Q: The target is the mannitol-specific phosphotransferase enzyme IIA component from Staphylococcus aureus.

Target sequence: SELFSNDNIFLNVNVNSQNEAIEKAGKALVDSGAVTDAYIQAMKDREQVVSTFMGNGLAIPHGTDEAKTNVIHSGLTLLQIPEGVDWDGEVVKVVVGIAGKDGEHLDLLSKIAITFSEEENVDRIVQAKSAEEIKQVFEEADA

Starting minibinder: SRRRRRKRKLLIILKTLLQGLLYYMDEDYEGNADFIRRLMERNMRGLPPEDKREIRDILDEARDARDDSPEEKKRTAIRLILEVIRLLRE

Folding the sequences together gives this model.
């Protein structure tokens, strides 16, 4: 099924810090009804346990295990950050905020992992001019 | 090199999937670890035996934690993610 809708893909996002990026991703999850406001701080707390930087310009901020009570339904958001943002010395150009409920997490993570393991796919997502182009990259990467 | 690029790709996938153990460790941990192993085994066909062994050692440690307390499982997941980070820097 479709990983993202147009409502959870945000193009040409500019942020000045890791915290701002996480806050923006968390706010998008709140606005979609996926999580409560408290999930935003949980995403910041989770980042401090071990970074969610995955490589190839991707970070996947998500909440702590204890924040499961703040997840109303599974949700994803994607922030395209063409200018990049510092992430503990690495440059992140795509942030995928994640909230998982009822065991849906690994299917979501696997699709994201496969797509972003290919540098060509990251370049396509960073250069995309529409949400449709981004969705197409995920659809074509489906293994 | 092609070997290094392919190994790096697999390590990024593994690092991403291990985040799932940290986030969902009080749900079907053994099933989640098994899912990760099956996906990694499919994707590492053709890798040199040495590289497969490195990845398999990580997968084995994840599975071996299945009977540990939630706190011990969390420490294991963090340690394994840090190990993948170390391998990516080599």
């Amino acid at each position: 099924s479709e990983l993202f809708s147009n409502d959870n893909i945000f193009l040409n996002v500019n942020v000045n810090s890791q915290n701002e990026a996480i806050e923006k991703a968390g706010k998008a999850l709140v606005d979609s009804g996926a999580v409560t406001d408290a999930y935003i701080q949980a995403m910041k707390d989770r980042e401090q346990v071990v970074s969610t930087f995955m490589g190839n310009g991707l970070a996947i901020p998500h909440g702590t295990d204890e924040a499961k009570t703040n997840v109303i339904h599974s949700g994803l958001t994607l922030l395209q950050i063409p200018e990049g943002v510092d992430w503990d010395g690495e440059v992140v150009k795509v942030v995928v905020g994640i909230a998982g409920k009822d065991g849906e997490h690994l299917d979501l993570l696997s699709k994201i992992a496969i797509t972003f393991s290919e540098e060509e796919n990251v370049d396509r997502i960073v250069q995309a001019k529409s949400a449709e182009e981004i969705k197409q990259v995920f659809e074509e990467a489906d293994a | 090199s092609r070997r290094r690029r392919r190994k790096r790709k697999l390590l990024i996938i593994l690092k991403t999937l291990l985040q799932g153990l940290l986030y969902y460790m009080d749900e079907d941990y053994e099933g989640n670890a098994d899912f990760i192993r099956r996906l990694m085994e499919r994707n590492m066909r053709g890798l040199p035996p040495e590289d497969k062994r490195e990845i398999r050692d990580i997968l084995d440690e994840a599975r071996d934690a299945r009977d540990d307390s939630p706190e011990e499982k969390k420490r294991t997941a963090i340690r394994l993610i840090l190990e993948v980070i170390r391998l990516l820097r080599e």

All structures and effects on binding here are computed predictions, not measurements. What does K9H/I78W do to the binder?

A: It is predicted to impair binding greatly. His9 still lies against target Ser117 and Glu118 but lacks Lys9's salt bridge to Glu118. In helix 4, Trp78 reaches target Val50 as well as Val49, while binder Ile81 loses Val50. Lost charge or added bulk could be responsible.

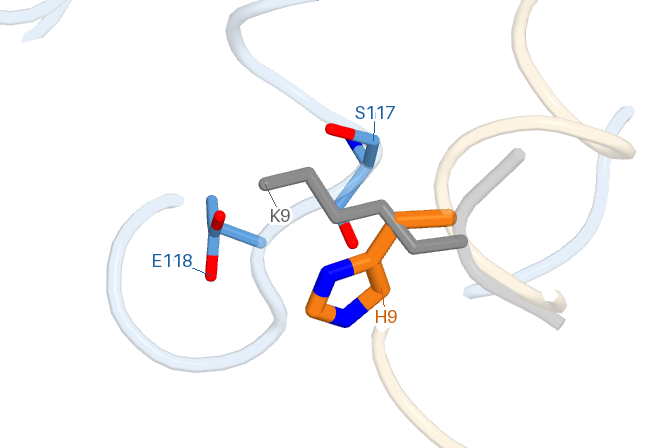
K9H beside target Ser117 and Glu118, with the old side chain gray, the new one orange and target residues blue. Each close-up shows one of several predicted models, with close polar atoms joined by dashes; the text goes by what most predictions agree on, which may be fewer bonds.

Q: What about R5H/K15W?

A: This pair is predicted to impair binding sharply. Arg5's salt bridge to target Glu120 disappears. Trp15 rests against target Phe53, Met54 and Gly55 without Lys15's hydrogen bond to the Phe53 backbone. Removing two positive charges may matter against this acidic target.

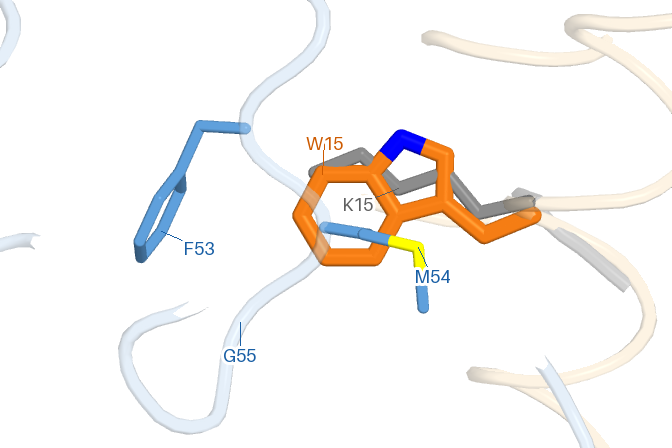
K15W beside target Phe53, Met54 and Gly55.

Q: And R8L/K15V?

A: Binding is predicted to be severely impaired. Leucine cannot reproduce Arg8's hydrogen bond to target Asn56 or its salt bridge to Glu119. Val15 keeps only the contact with target Met54. The two effects cannot be separated.

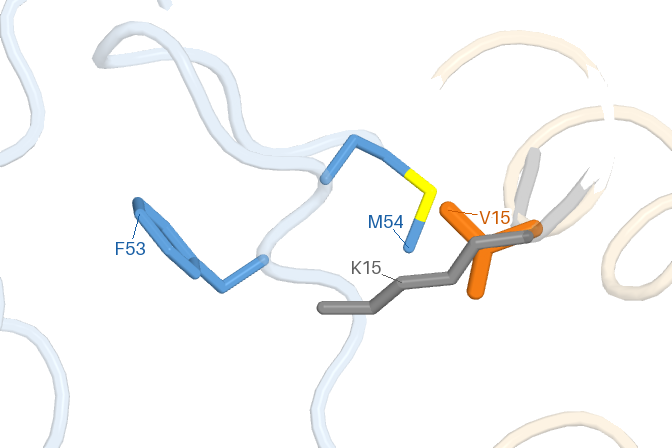
K15V near target Phe53 and Met54.

Q: How does Q19L/Y23Q fare?

A: It is predicted to impair binding heavily. Leu19 retains target Met54 but loses Ile60 and the hydrogen bond to Arg46. Binder Gln23 bonds to that arginine instead, abandoning the tyrosine's contacts with target Tyr39 and the His62 loop. Vacating that patch may contribute.

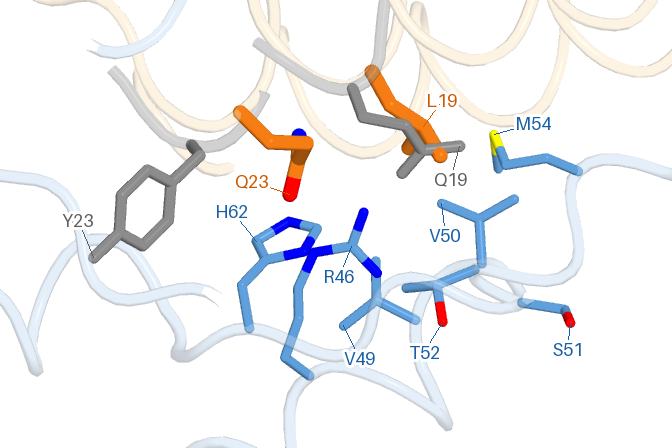
Q19L/Y23Q with target Arg46, Met54 and His62.

Q: What happens with K15I/L17V?

A: Predicted binding hardly changes, so the starting design remains the current lead. Ile15 still touches target Met54, and Val17 target Ser110. Lys15's hydrogen bond appears dispensable, suggesting that its loss alone does not explain the earlier setbacks.

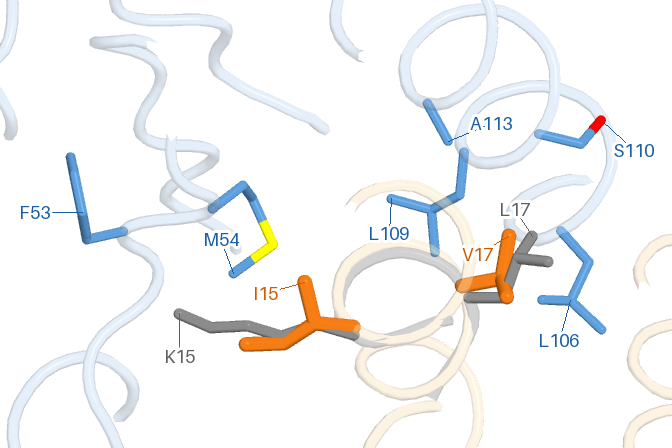
K15I/L17V with target Phe53, Met54 and Ser110.

Q: And M25Q/E27A?

A: Binding is predicted to stay about level. In the binder's loop, Gln25 only grazes target Asp65, and Ala27 gives up a salt bridge to target Lys68. That bridge seems inessential, although new contacts elsewhere may compensate.

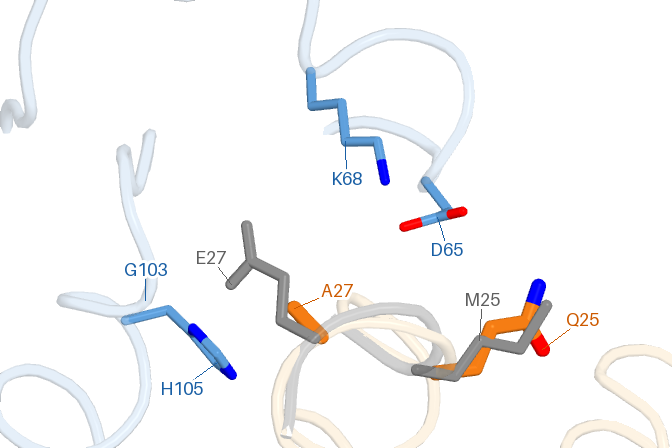
M25Q/E27A near target Asp65 and Lys68.

Q: What does L17G/G20Y do?

A: It leaves predicted binding much the same. Where Gly20 scarcely reaches the target, tyrosine meets its Ile60, Leu106 and Leu109. However, Gly17 loses target Ser110, and binder Tyr24 loses target Lys68 and His105. Gains and losses may cancel.

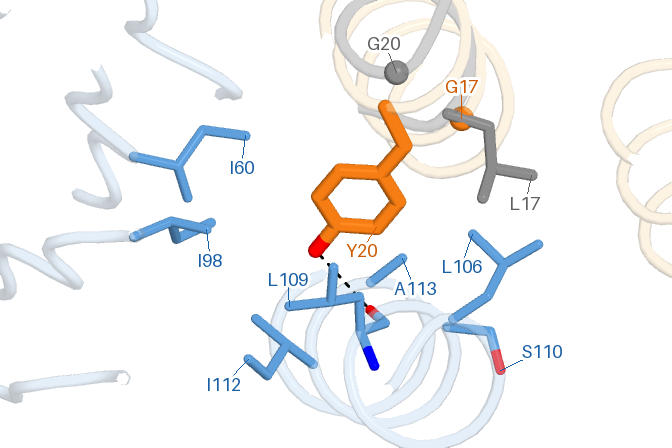
L17G/G20Y with target Ile60, Leu106, Leu109 and Ser110.

Q: How about R2E/P70R?

A: This variant is predicted to improve binding slightly and becomes the current lead. Unlike the proline, Arg70 in helix 4 reaches the target, forming salt bridges with its Asp65 and Glu66. Binder position 2 has no lasting contact before or after, so charge pairing at 70 is the likelier explanation, though it is not isolated.

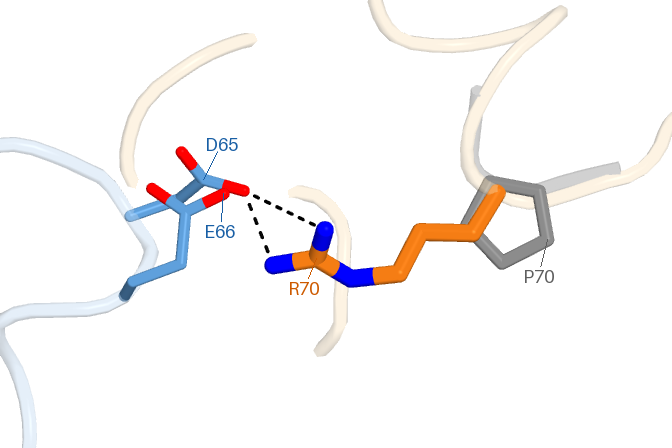
P70R beside target Asp65 and Glu66.

Q: What does Y23M/I81F do to that lead?

A: Little difference in binding is predicted. Met23 stays against target His62 but sheds the tyrosine's hydrogen bonds to Tyr39 and the Gly100 backbone, which suggests they are optional. Phe81 covers target Val50, as isoleucine does.

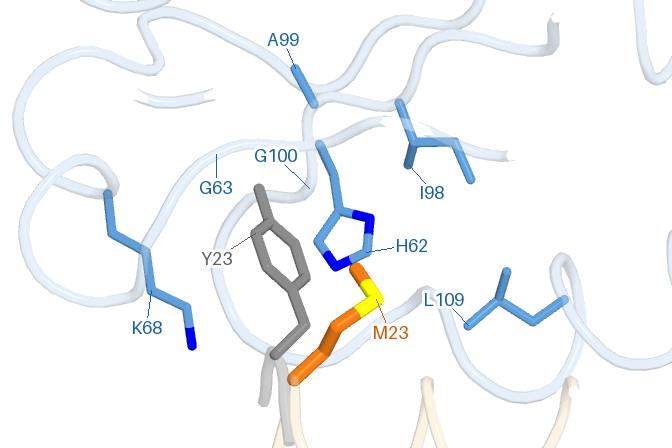
Y23M with target His62, Lys68 and Gly100.

Q: And K9L/Y23F?

A: These changes are predicted to impair binding greatly, and the binder sits differently on the target. Leu9 loses target Ser117 and the Glu118 salt bridge, while Phe23 leaves target His62 and lies against Asp65 and Lys68. Both variants replacing Lys9 fare badly, hinting that its charge matters, but the rearrangement clouds the cause.

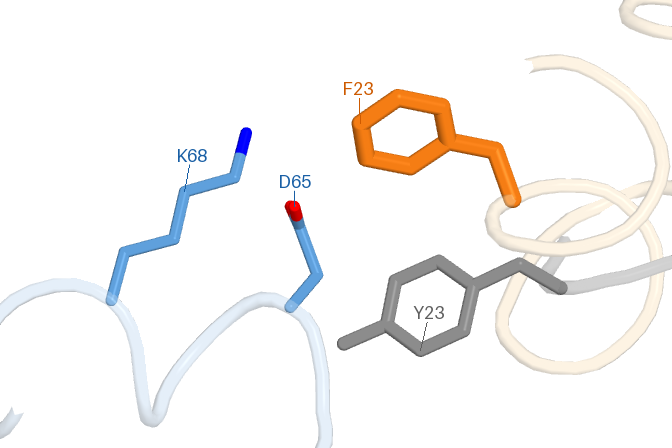
Y23F near target Asp65 and Lys68, with the old binder laid onto the new pose.

Q: What comes of K15Y/K74T?

A: The pair is predicted to impair binding sharply. Tyr15 keeps target Phe53 and Met54 and adds a hydrogen bond to the Ser51 backbone. Thr74, though, loses Lys74's salt bridges to target Asp65 and Glu66, and binder Arg8 lets go of target Asn56 and Glu119. Those losses plausibly outweigh the gain.

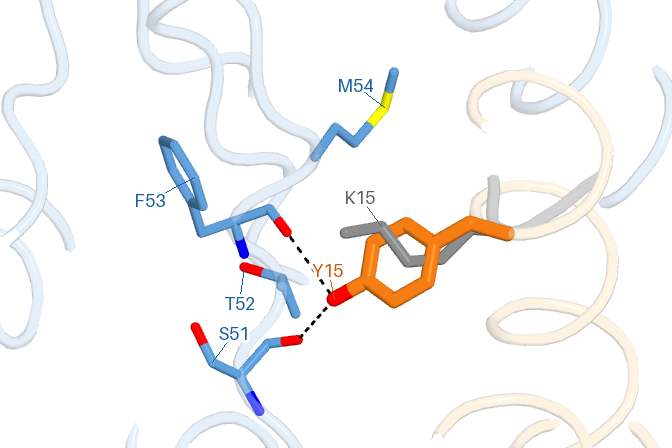
K15Y beside target Ser51, Phe53 and Met54.

Q: How does Y23L/I78M compare?

A: Predicted binding is essentially unchanged, and the current lead stays. Leu23 holds only target His62, while Met78 spans target Val49 and Val50. The tolerated replacements of Tyr23 both keep the His62 contact, so it may count for more than the hydroxyl.

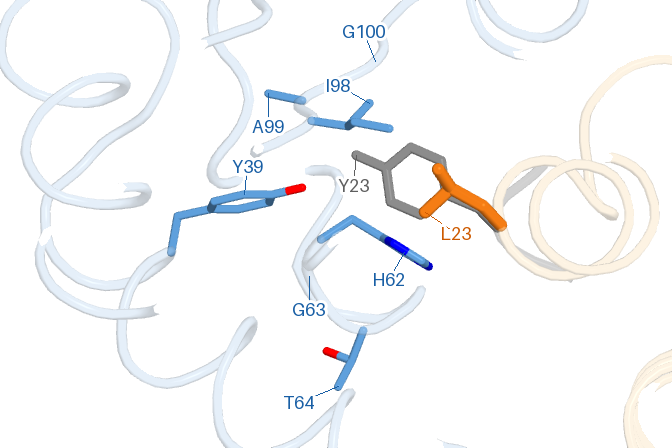
Y23L with target Tyr39, His62 and Gly100.

Q: And L10A/Q19N?

A: It is predicted to improve binding and becomes the current lead. Asn19 preserves the hydrogen bond to target Arg46, trading contacts with Ser51 and Ile60 for Met54. The shorter amide may fit better, but the contacts do not clearly explain the gain. Binder position 10 makes no stable target contact either way, yet could contribute indirectly.

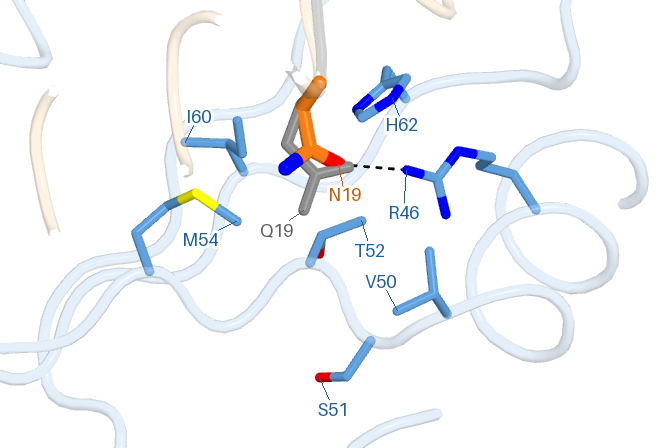
Q19N with target Arg46, Ser51, Met54 and Ile60.

Q: What about T16I/E27D?

A: Binding is predicted to improve slightly, so both changes join the current lead. Ile16 meets the same target residues as threonine, Met54, Leu109 and Ala113, and may suit this nonpolar patch better. Asp27 keeps the salt bridge to target Lys68 and touches Asp102 and Gly103 without Glu27's hydrogen bonds to their backbones. Either change could account for the gain.

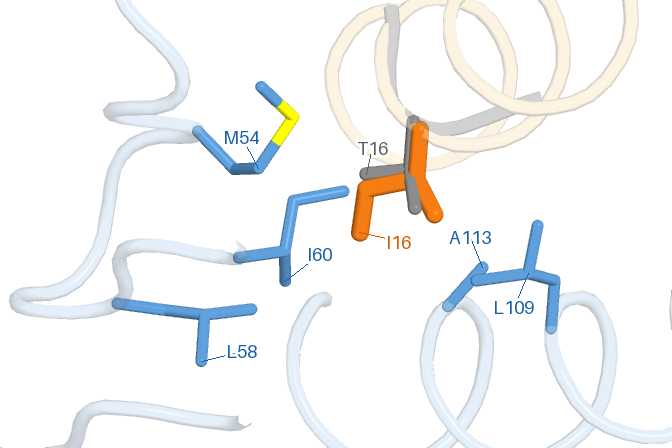
T16I among target Met54, Leu109 and Ala113.

Q: And Y24G/N32D?

A: No appreciable shift in binding is predicted, and neither change is kept. Gly24 gives up most of the tyrosine's packing against target Gly100, Gly103 and His105. In helix 2, Asp32 retains target Leu106 and adds a hydrogen bond to His105, perhaps offsetting that loss.

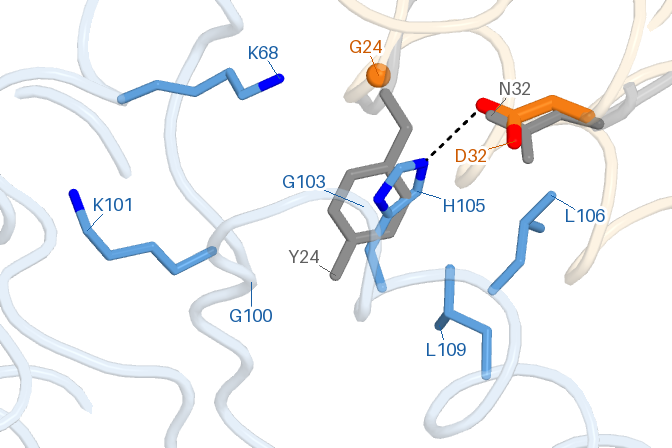
Y24G/N32D with target Gly100, Gly103, His105 and Leu106.

Q: Which design is best overall?

A: The one carrying R2E/L10A/T16I/Q19N/E27D/P70R, which together are predicted to improve binding greatly over the start.

Its sequence: SERRRRKRKALIILKILLNGLLYYMDDDYEGNADFIRRLMERNMRGLPPEDKREIRDILDEARDARDDSREEKKRTAIRLILEVIRLLRE

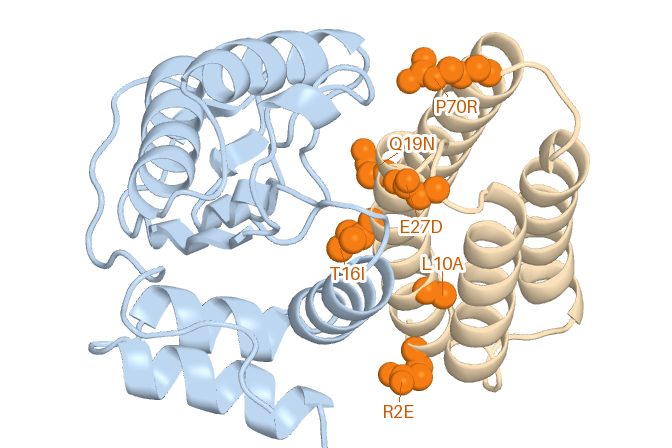
The final complex, with the target pale blue, the binder pale orange and side chains that differ from the start as orange spheres.

Q: What does this target want from a binder?

A: The predictions favor a nonpolar center flanked by positive charges, though paired changes leave individual roles inferred. Binder helix 1 carries much of the interface, with Ile13 and Ile16 around target Ala113, a short amide at 19 facing target Arg46, and tyrosine, methionine or leucine at 23 against target His62. Binder Phe35 and Ile36 cover target Leu106, while nonpolar binder residues 78 and 81 meet target Val49 and Val50.

Binder Arg5, Arg8 and Lys9 pair with target Glu118 and Glu119, and binder Arg70 and Lys74 with the target's Asp65 and Glu66 patch. The predictions argue against stripping these charges, since every variant replacing Arg5, Arg8, Lys9 or Lys74 fares far worse, as do those that pull residue 23 away from target His62.